The target is a lactamase from Chloroflexota.

Target sequence: MEITWIGHASLRIRSGNKSLISDPFPPSLGLNYPPAVSQSDVLTLSSSDALHSAHEVINGKPVVLEGPGEYEASGMHIRGIRTTRRTPENEPQLWNTIYVIETEGLVVCHLGNPDILLTNKEIDDLGSTDILILPVGSDSGISAGDCVEIINSASPKVIIPMLYAHSGNKSAARPIDPFIQEYGGKLPESQARYSITKNNLPEEATLVILEPSGTLL

Starting minibinder sequence: MSRDRRGRLTRERSVERLDDGTRLSAEAEYDEDDEIVRIEVSVRTPDGWHLKFFYYGSNPRAFKDRAVRRVGERLPGKAEALRRFLARLR

Backbone model:
Amino acid sequence: MEITWIGHASLRIRSGNKSLISDPFPPSLGLNYPPAVSQSDVLTLSSSDALHSAHEVINGKPVVLEGPGEYEASGMHIRGIRTTRRTPENEPQLWNTIYVIETEGLVVCHLGNPDILLTNKEIDDLGSTDILILPVGSDSGISAGDCVEIINSASPKVIIPMLYAHSGNKSAARPIDPFIQEYGGKLPESQARYSITKNNLPEEATLVILEPSGTLL
Amino acid sequence: MSRDRRGRLTRERSVERLDDGTRLSAEAEYDEDDEIVRIEVSVRTPDGWHLKFFYYGSNPRAFKDRAVRRVGERLPGKAEALRRFLARLR
């Protein structure tokens, strides 16, 4: 399995000859998808937010997954766990969907963009998670303390921050620094990709910092 | 294997609602030779939770059997209803 960060909340998971892209973003974010990763077999949409649901920018006629349930696509087993988002009084209820993606004997959890701390039931519903991908800099999202609480409760082997300020991202995403301060330890050196197998999972929780691969406009 | 050379795919969609409000749905796509190119099966509970299975391949019978088994494991009492429902597809 190979994981790359394109930018914002959009990551690519490659499993054999199949791929999944999370939360595709539009060009208005300030980044383009590199040609090598501009198509996918599966897309996951954590919400209807325009910066998380721009599925039209991804080629290859992917299977688009949206909402709670269980999905079986391209040899991947995927669970959608619905969580509540803060909703303006005069608007329809806003949802966030967490995706738990199982392939190659590995479990990857993409939290989407929650803005309310996960309940104990929602954390239990994550199940056993090997790789946790979570938003650490969302402008109206969960706090750095909430992020660490989720990490401690889910006990992943690998932690991949997303949705924090980086070059070319025109969203109001915040710096990673408050999360690093709350989590503890040193900020590891960034890397272009993360390659992992079931046999090579670290024994202790390991923070992995990915470089965004999206190309500047 | 290029669909552009064979022209437009044909599509068949079926929906059934059970007495408890569970919704069964299936959508199948066929090429000009009536060969399966894609199947989507969906079972949606009254509270809006759902199981979906997406298939692209050459063995639709094995796929239908697997979908029925998985639904039976997750939604007790729904396997036979789904089996009968899927038997209506080509």

All structures and binding effects described here are predicted by computation, and none has been measured.

## Design 1: F53Y and F54M

Substituting F53Y and F54M in the binder leaves predicted binding about level with the starting sequence, our first reference. On strand 4, Y53 rests against target E72 as phenylalanine does. M54 keeps the backbone hydrogen bond to E72 and the packing against target V63 and A73, but loses target L65. Binder R70 also releases target E70 and H77. Neither substitution is kept.

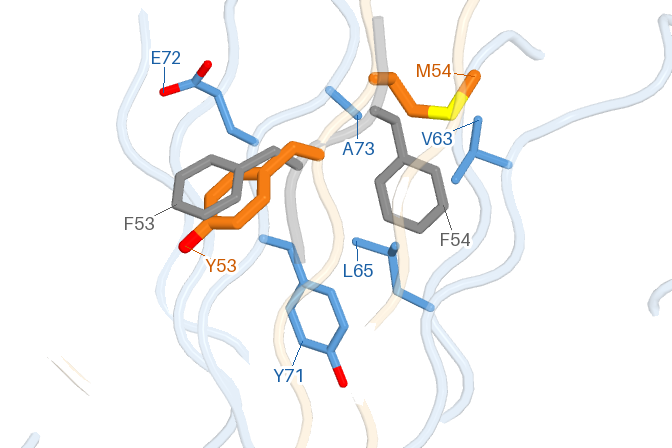
F53Y and F54M near target V63, L65, E72 and A73, with old side chains gray, new ones orange and target residues blue. Dashes in these pictures mark polar contacts in a single prediction; the description keeps to bonds found in a majority of the models.

## Design 2: K52L and R74V

Together, K52L and R74V are predicted to destabilize the complex. In the reference, K52 lies against target Y71, and R74 on helix 1 forms a salt bridge with target E70. The variant cannot be placed reliably on the target, and either substitution could be responsible.

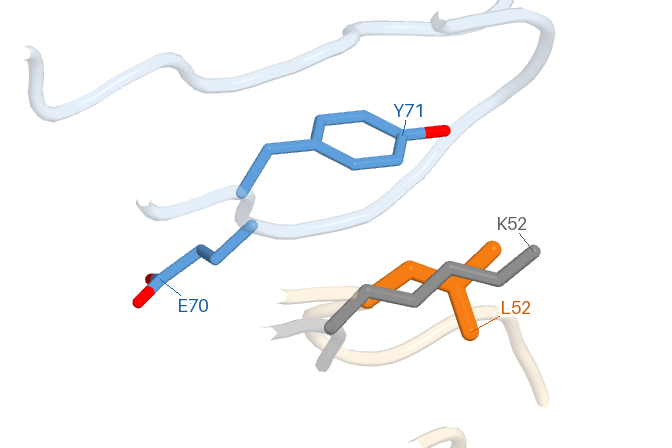
K52L, overlaid on the reference pose, beside target E70 and Y71.

## Design 3: F54Y and R70H

The design carrying F54Y and R70H ranks worse, with no dependable binding mode. Tyrosine brings a hydroxyl toward the nonpolar target residues V63, L65 and A73. Histidine, shorter than arginine and mostly neutral, is unlikely to preserve R70's salt bridges to target E70 and E72. The two effects cannot be separated here.

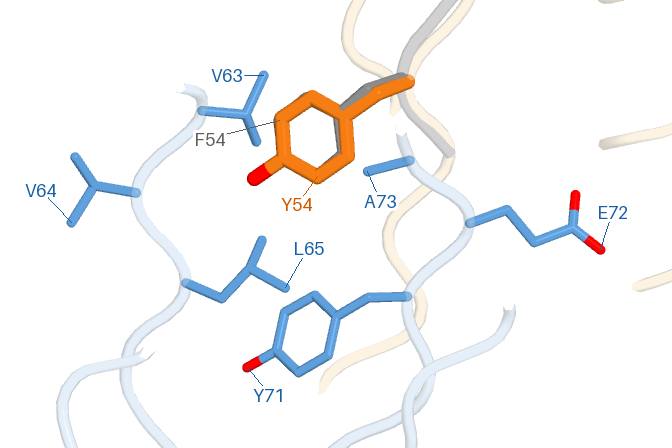
F54Y near target V63, L65, Y71 and A73.

## Design 4: R23E

With R23E, predicted binding is essentially unchanged, so the reference stays. Neither side chain at this strand 2 position makes lasting contact with the target, which probably explains why charge reversal is tolerated.

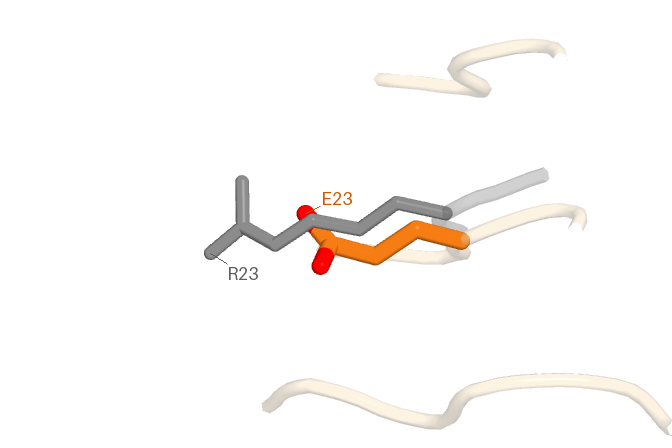
R23E, with no target residue near enough to show.

## Design 5: R74N

R74N reduces predicted binding and leaves the binder's placement uncertain. Arginine lies along target E70 and pairs with its carboxylate, a role for which asparagine probably lacks both reach and charge. Losing R74 may therefore also have contributed in design 2.

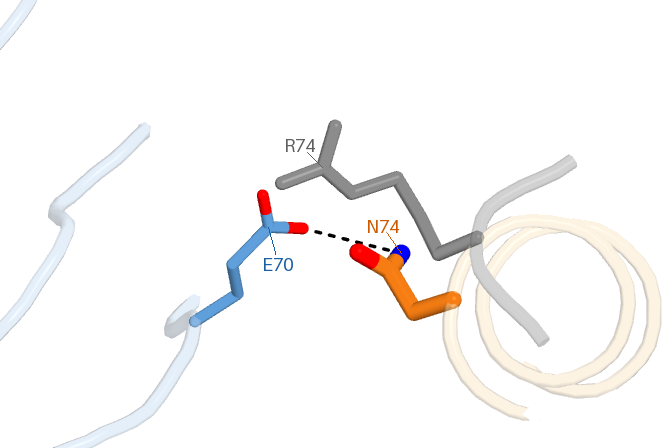
R74N beside target E70.

## Design 6: H50Y

H50Y is predicted to destabilize the complex. On strand 4, H50 shares a backbone hydrogen bond with target E70. Tyrosine could make that bond too, so its larger ring may be the difficulty, although there is no reliable bound structure to confirm this.

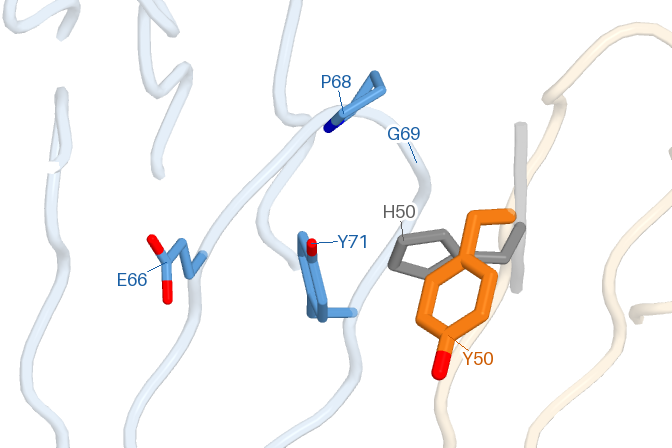
H50Y, overlaid on the reference pose, near target E66, P68, G69 and Y71.

## Design 7: H50T

H50T ranks about the same as the reference and is not retained. Threonine preserves the backbone bond to target E70 and adds one to target P68. Its small, branched side chain suits a strand, suggesting that backbone pairing here does not require histidine.

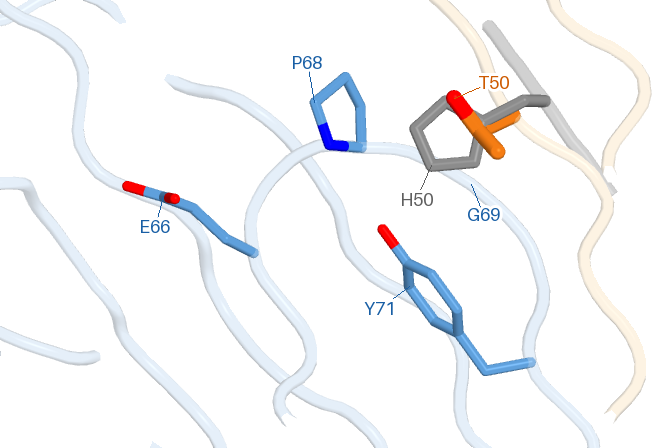
H50T near target E66, P68, G69 and Y71.

## Design 8: F53Y

On its own, F53Y has little effect on predicted binding. Either ring lies against target E72. The backbone of binder D47 gains a hydrogen bond to target R82, while binder R70 loses its links to target E70 and H77, changes that may offset each other. The starting sequence remains the reference.

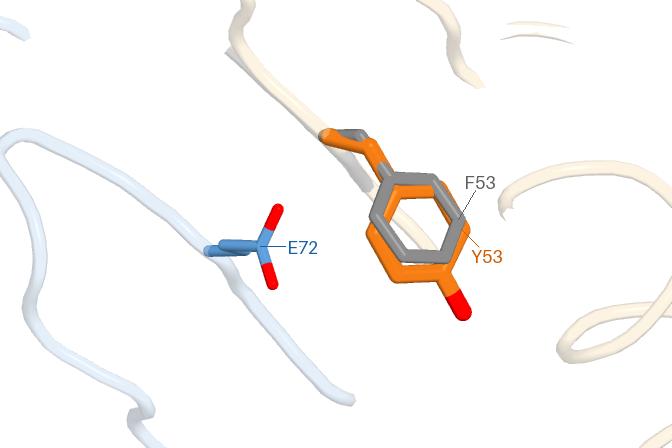
F53Y beside target E72.

## Design 9: D47Y and K52F

Combining D47Y with K52F reduces predicted binding, and no well-defined complex emerges. In the reference, loop residue D47 only grazes target R82, whereas K52 contacts target Y71 and pairs with the target backbone. Both designs that replace K52 rank worse, but neither isolates it.

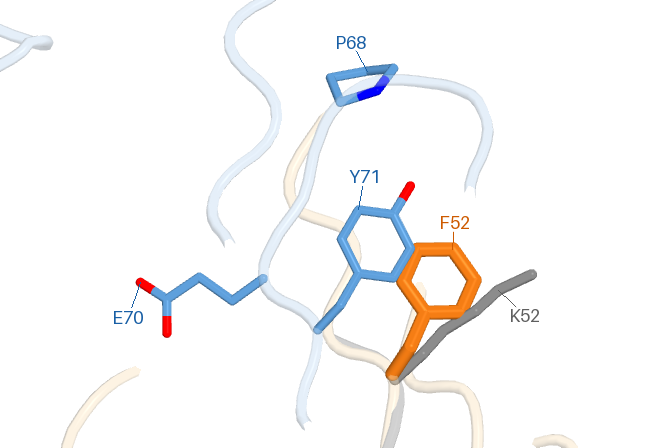
K52F, overlaid on the reference pose, near target P68, E70 and Y71.

## Design 10: Y56E

Y56E is predicted to stabilize the complex, and this design becomes the reference. The substitution trades an aromatic ring on strand 4 for a carboxylate. Neither residue touches the target consistently in this comparison, so direct contacts do not explain the gain.

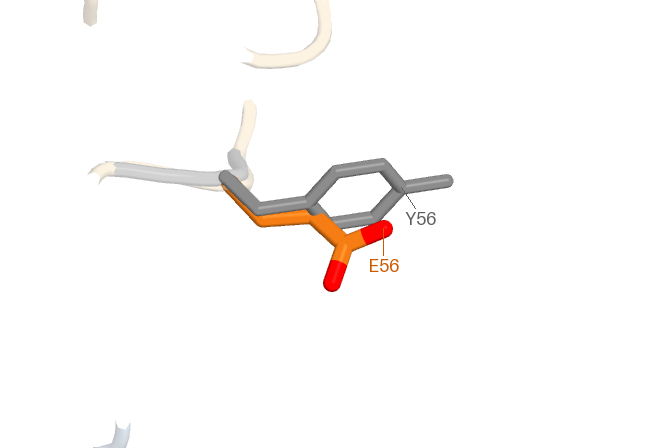
Y56E, with no target residue close enough to draw.

## Design 11: R70A

R70A ranks worse than the new reference. Arginine reaches from helix 1 to form salt bridges with target E70 and E72, whereas alanine makes no persistent contact. The likely cost is the loss of a positive charge facing this acidic patch.

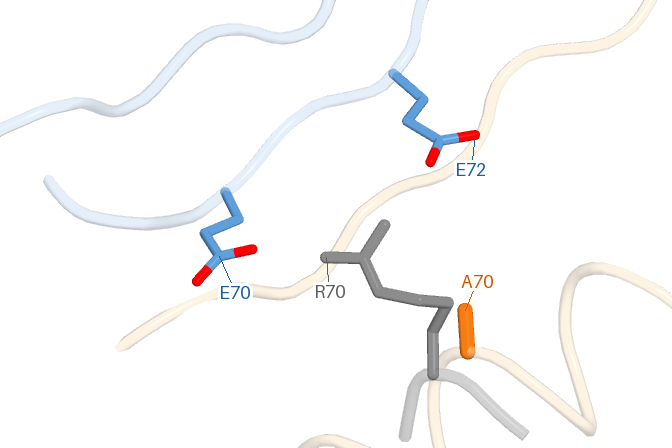
R70A opposite target E70 and E72.

## Design 12: D47H and F53Y

With D47H and F53Y together, predicted binding is improved, and both enter the reference. H47 only brushes target R82, giving up D47's backbone hydrogen bond, while Y53 stays against target E72.

Elsewhere, binder R38 and H50 gain hydrogen bonds to the backbone of target K61 and E66, respectively, and H50 meets target G67. Binder F54 loses target L65, and binder R70 its salt bridge to target E70. This pattern suggests a small shift in how the binder sits, but the comparison cannot credit either substitution alone.

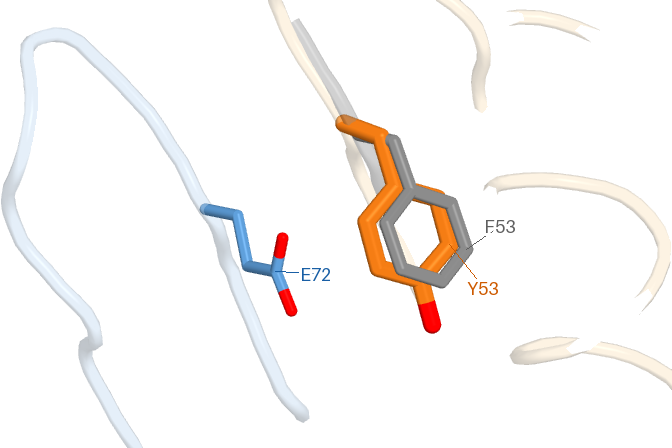
The F53Y substitution next to target E72.

## Design 13: Y53F

The reversion Y53F reduces predicted binding, so tyrosine stays. Phenylalanine still touches target E72, but the new contacts of binder R38 and H50 disappear, and those lost by F54 and R70 return. The hydroxyl thus appears to matter here, although it made little difference in design 8. Its value may depend on binder H47, E56 or both.

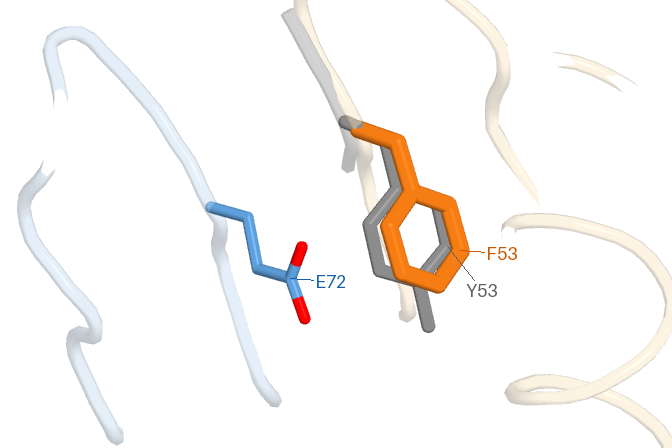
Y53F beside target E72.

## Design 14: W49G and F54Y

The pair W49G and F54Y ranks far worse, with no credible bound arrangement. In the reference, W49 on strand 4 covers target P68, G69 and E70, and glycine removes that entire side chain. Tyrosine also adds bulk and polarity near target V63 and A73, so both substitutions may contribute.

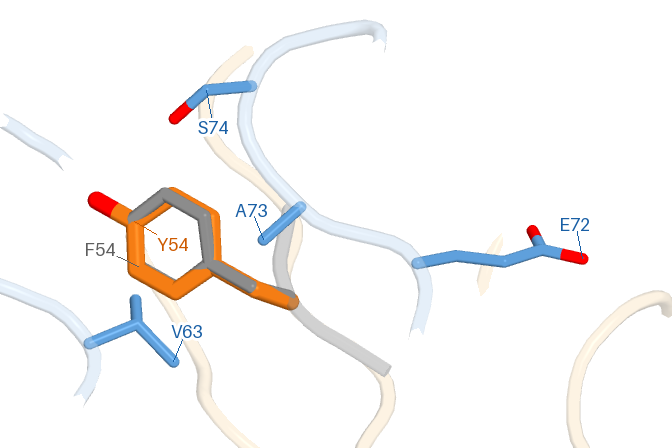
F54Y, overlaid on the reference pose, near target V63, E72, A73 and S74.

## Design 15: W49L

W49L alone is predicted to destabilize the complex severely, leaving the binder without a settled position. Leucine is hydrophobic, but apparently cannot replace the broad, flat indole over target P68, G69 and E70. Losing tryptophan could therefore be enough to explain design 14.

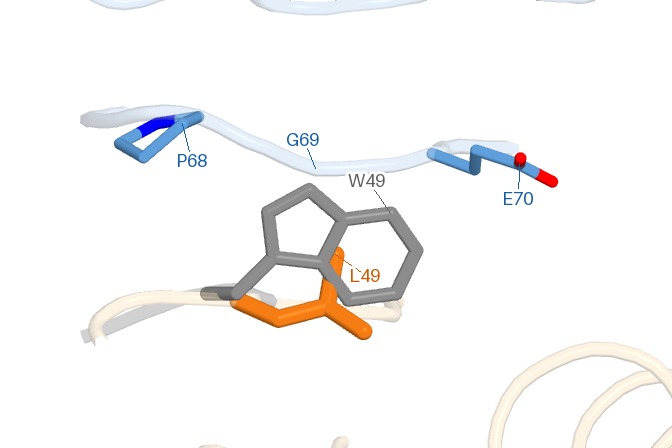
W49L, overlaid on the reference pose, at target P68, G69 and E70.

## Design 16: F54A

F54A improves predicted binding and is carried into the reference. Alanine retains the packing against target V63 and A73 and the backbone bond to target E72. These unchanged contacts do not account for the gain, though a methyl group may fit more easily than a ring where the strands meet.

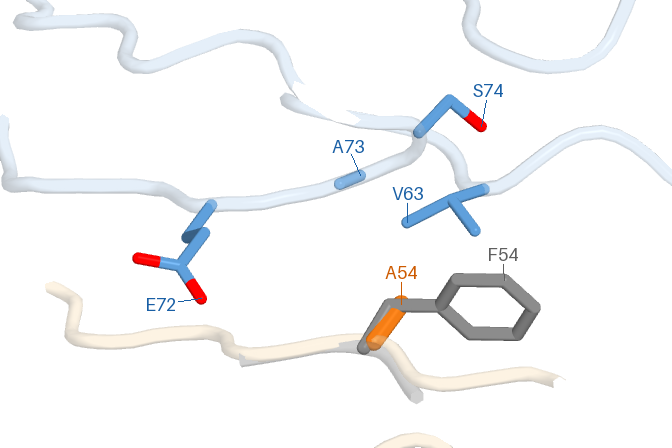
F54A near target V63, E72, A73 and S74.

## Design 17: G48I

G48I ranks worse and is set aside. Glycine, at the start of strand 4, makes only glancing contact with target P68. Isoleucine also skims target R82, while binder H50 loses its contact with target G67. A branched side chain may distort the backbone as it leaves the loop.

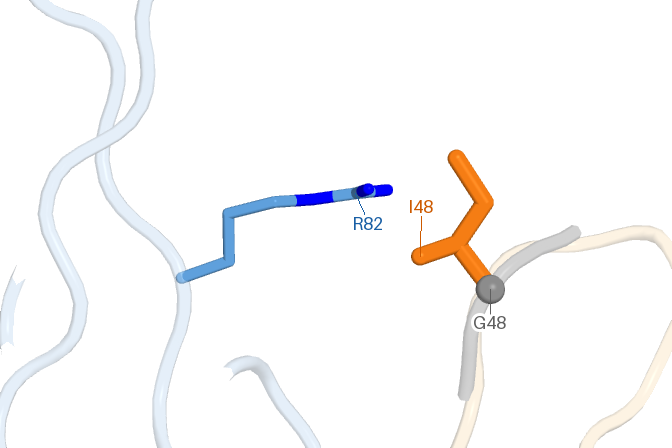
G48I near target R82.

## What the predictions favor

Design 16 is the best overall. It carries D47H, F53Y, F54A and Y56E, ranks far better than the start and has a confidently modelled interface.

Final sequence: MSRDRRGRLTRERSVERLDDGTRLSAEAEYDEDDEIVRIEVSVRTPHGWHLKYAYEGSNPRAFKDRAVRRVGERLPGKAEALRRFLARLR

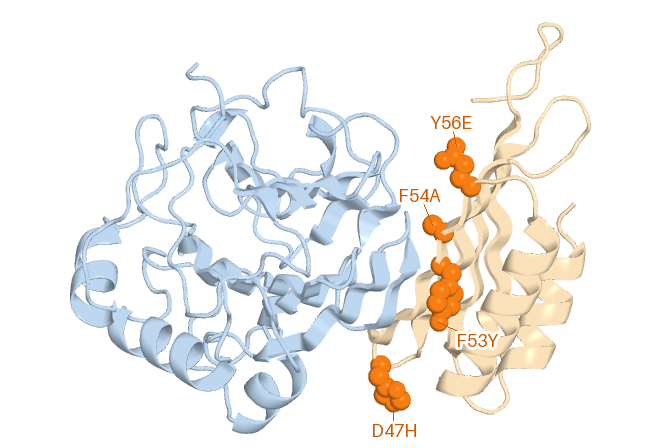
The final complex, with the target pale blue, the binder pale orange and side chains that differ from the start as orange spheres.

The predictions favor a binder strand that pairs through the backbone of positions 50, 52 and 54 with target P68, E70 and E72. Its clearest side-chain requirement is tryptophan at 49. Position 50 accepts histidine or threonine, 53 prefers tyrosine in the later background, and 54 does better with alanine than phenylalanine. K52 lies against target V63 and Y71 and seems worth keeping, though it is never varied alone. Glutamate is favored at 56, where the final model shows a salt bridge to target K18.

From helix 1, long, positively charged side chains are favored: binder R66 and R70 pair with target E72, and binder R74 with target E70. The predictions argue against replacing R70 or R74 with short, neutral residues, shrinking W49, or introducing bulk such as isoleucine at 48 or tyrosine at 50.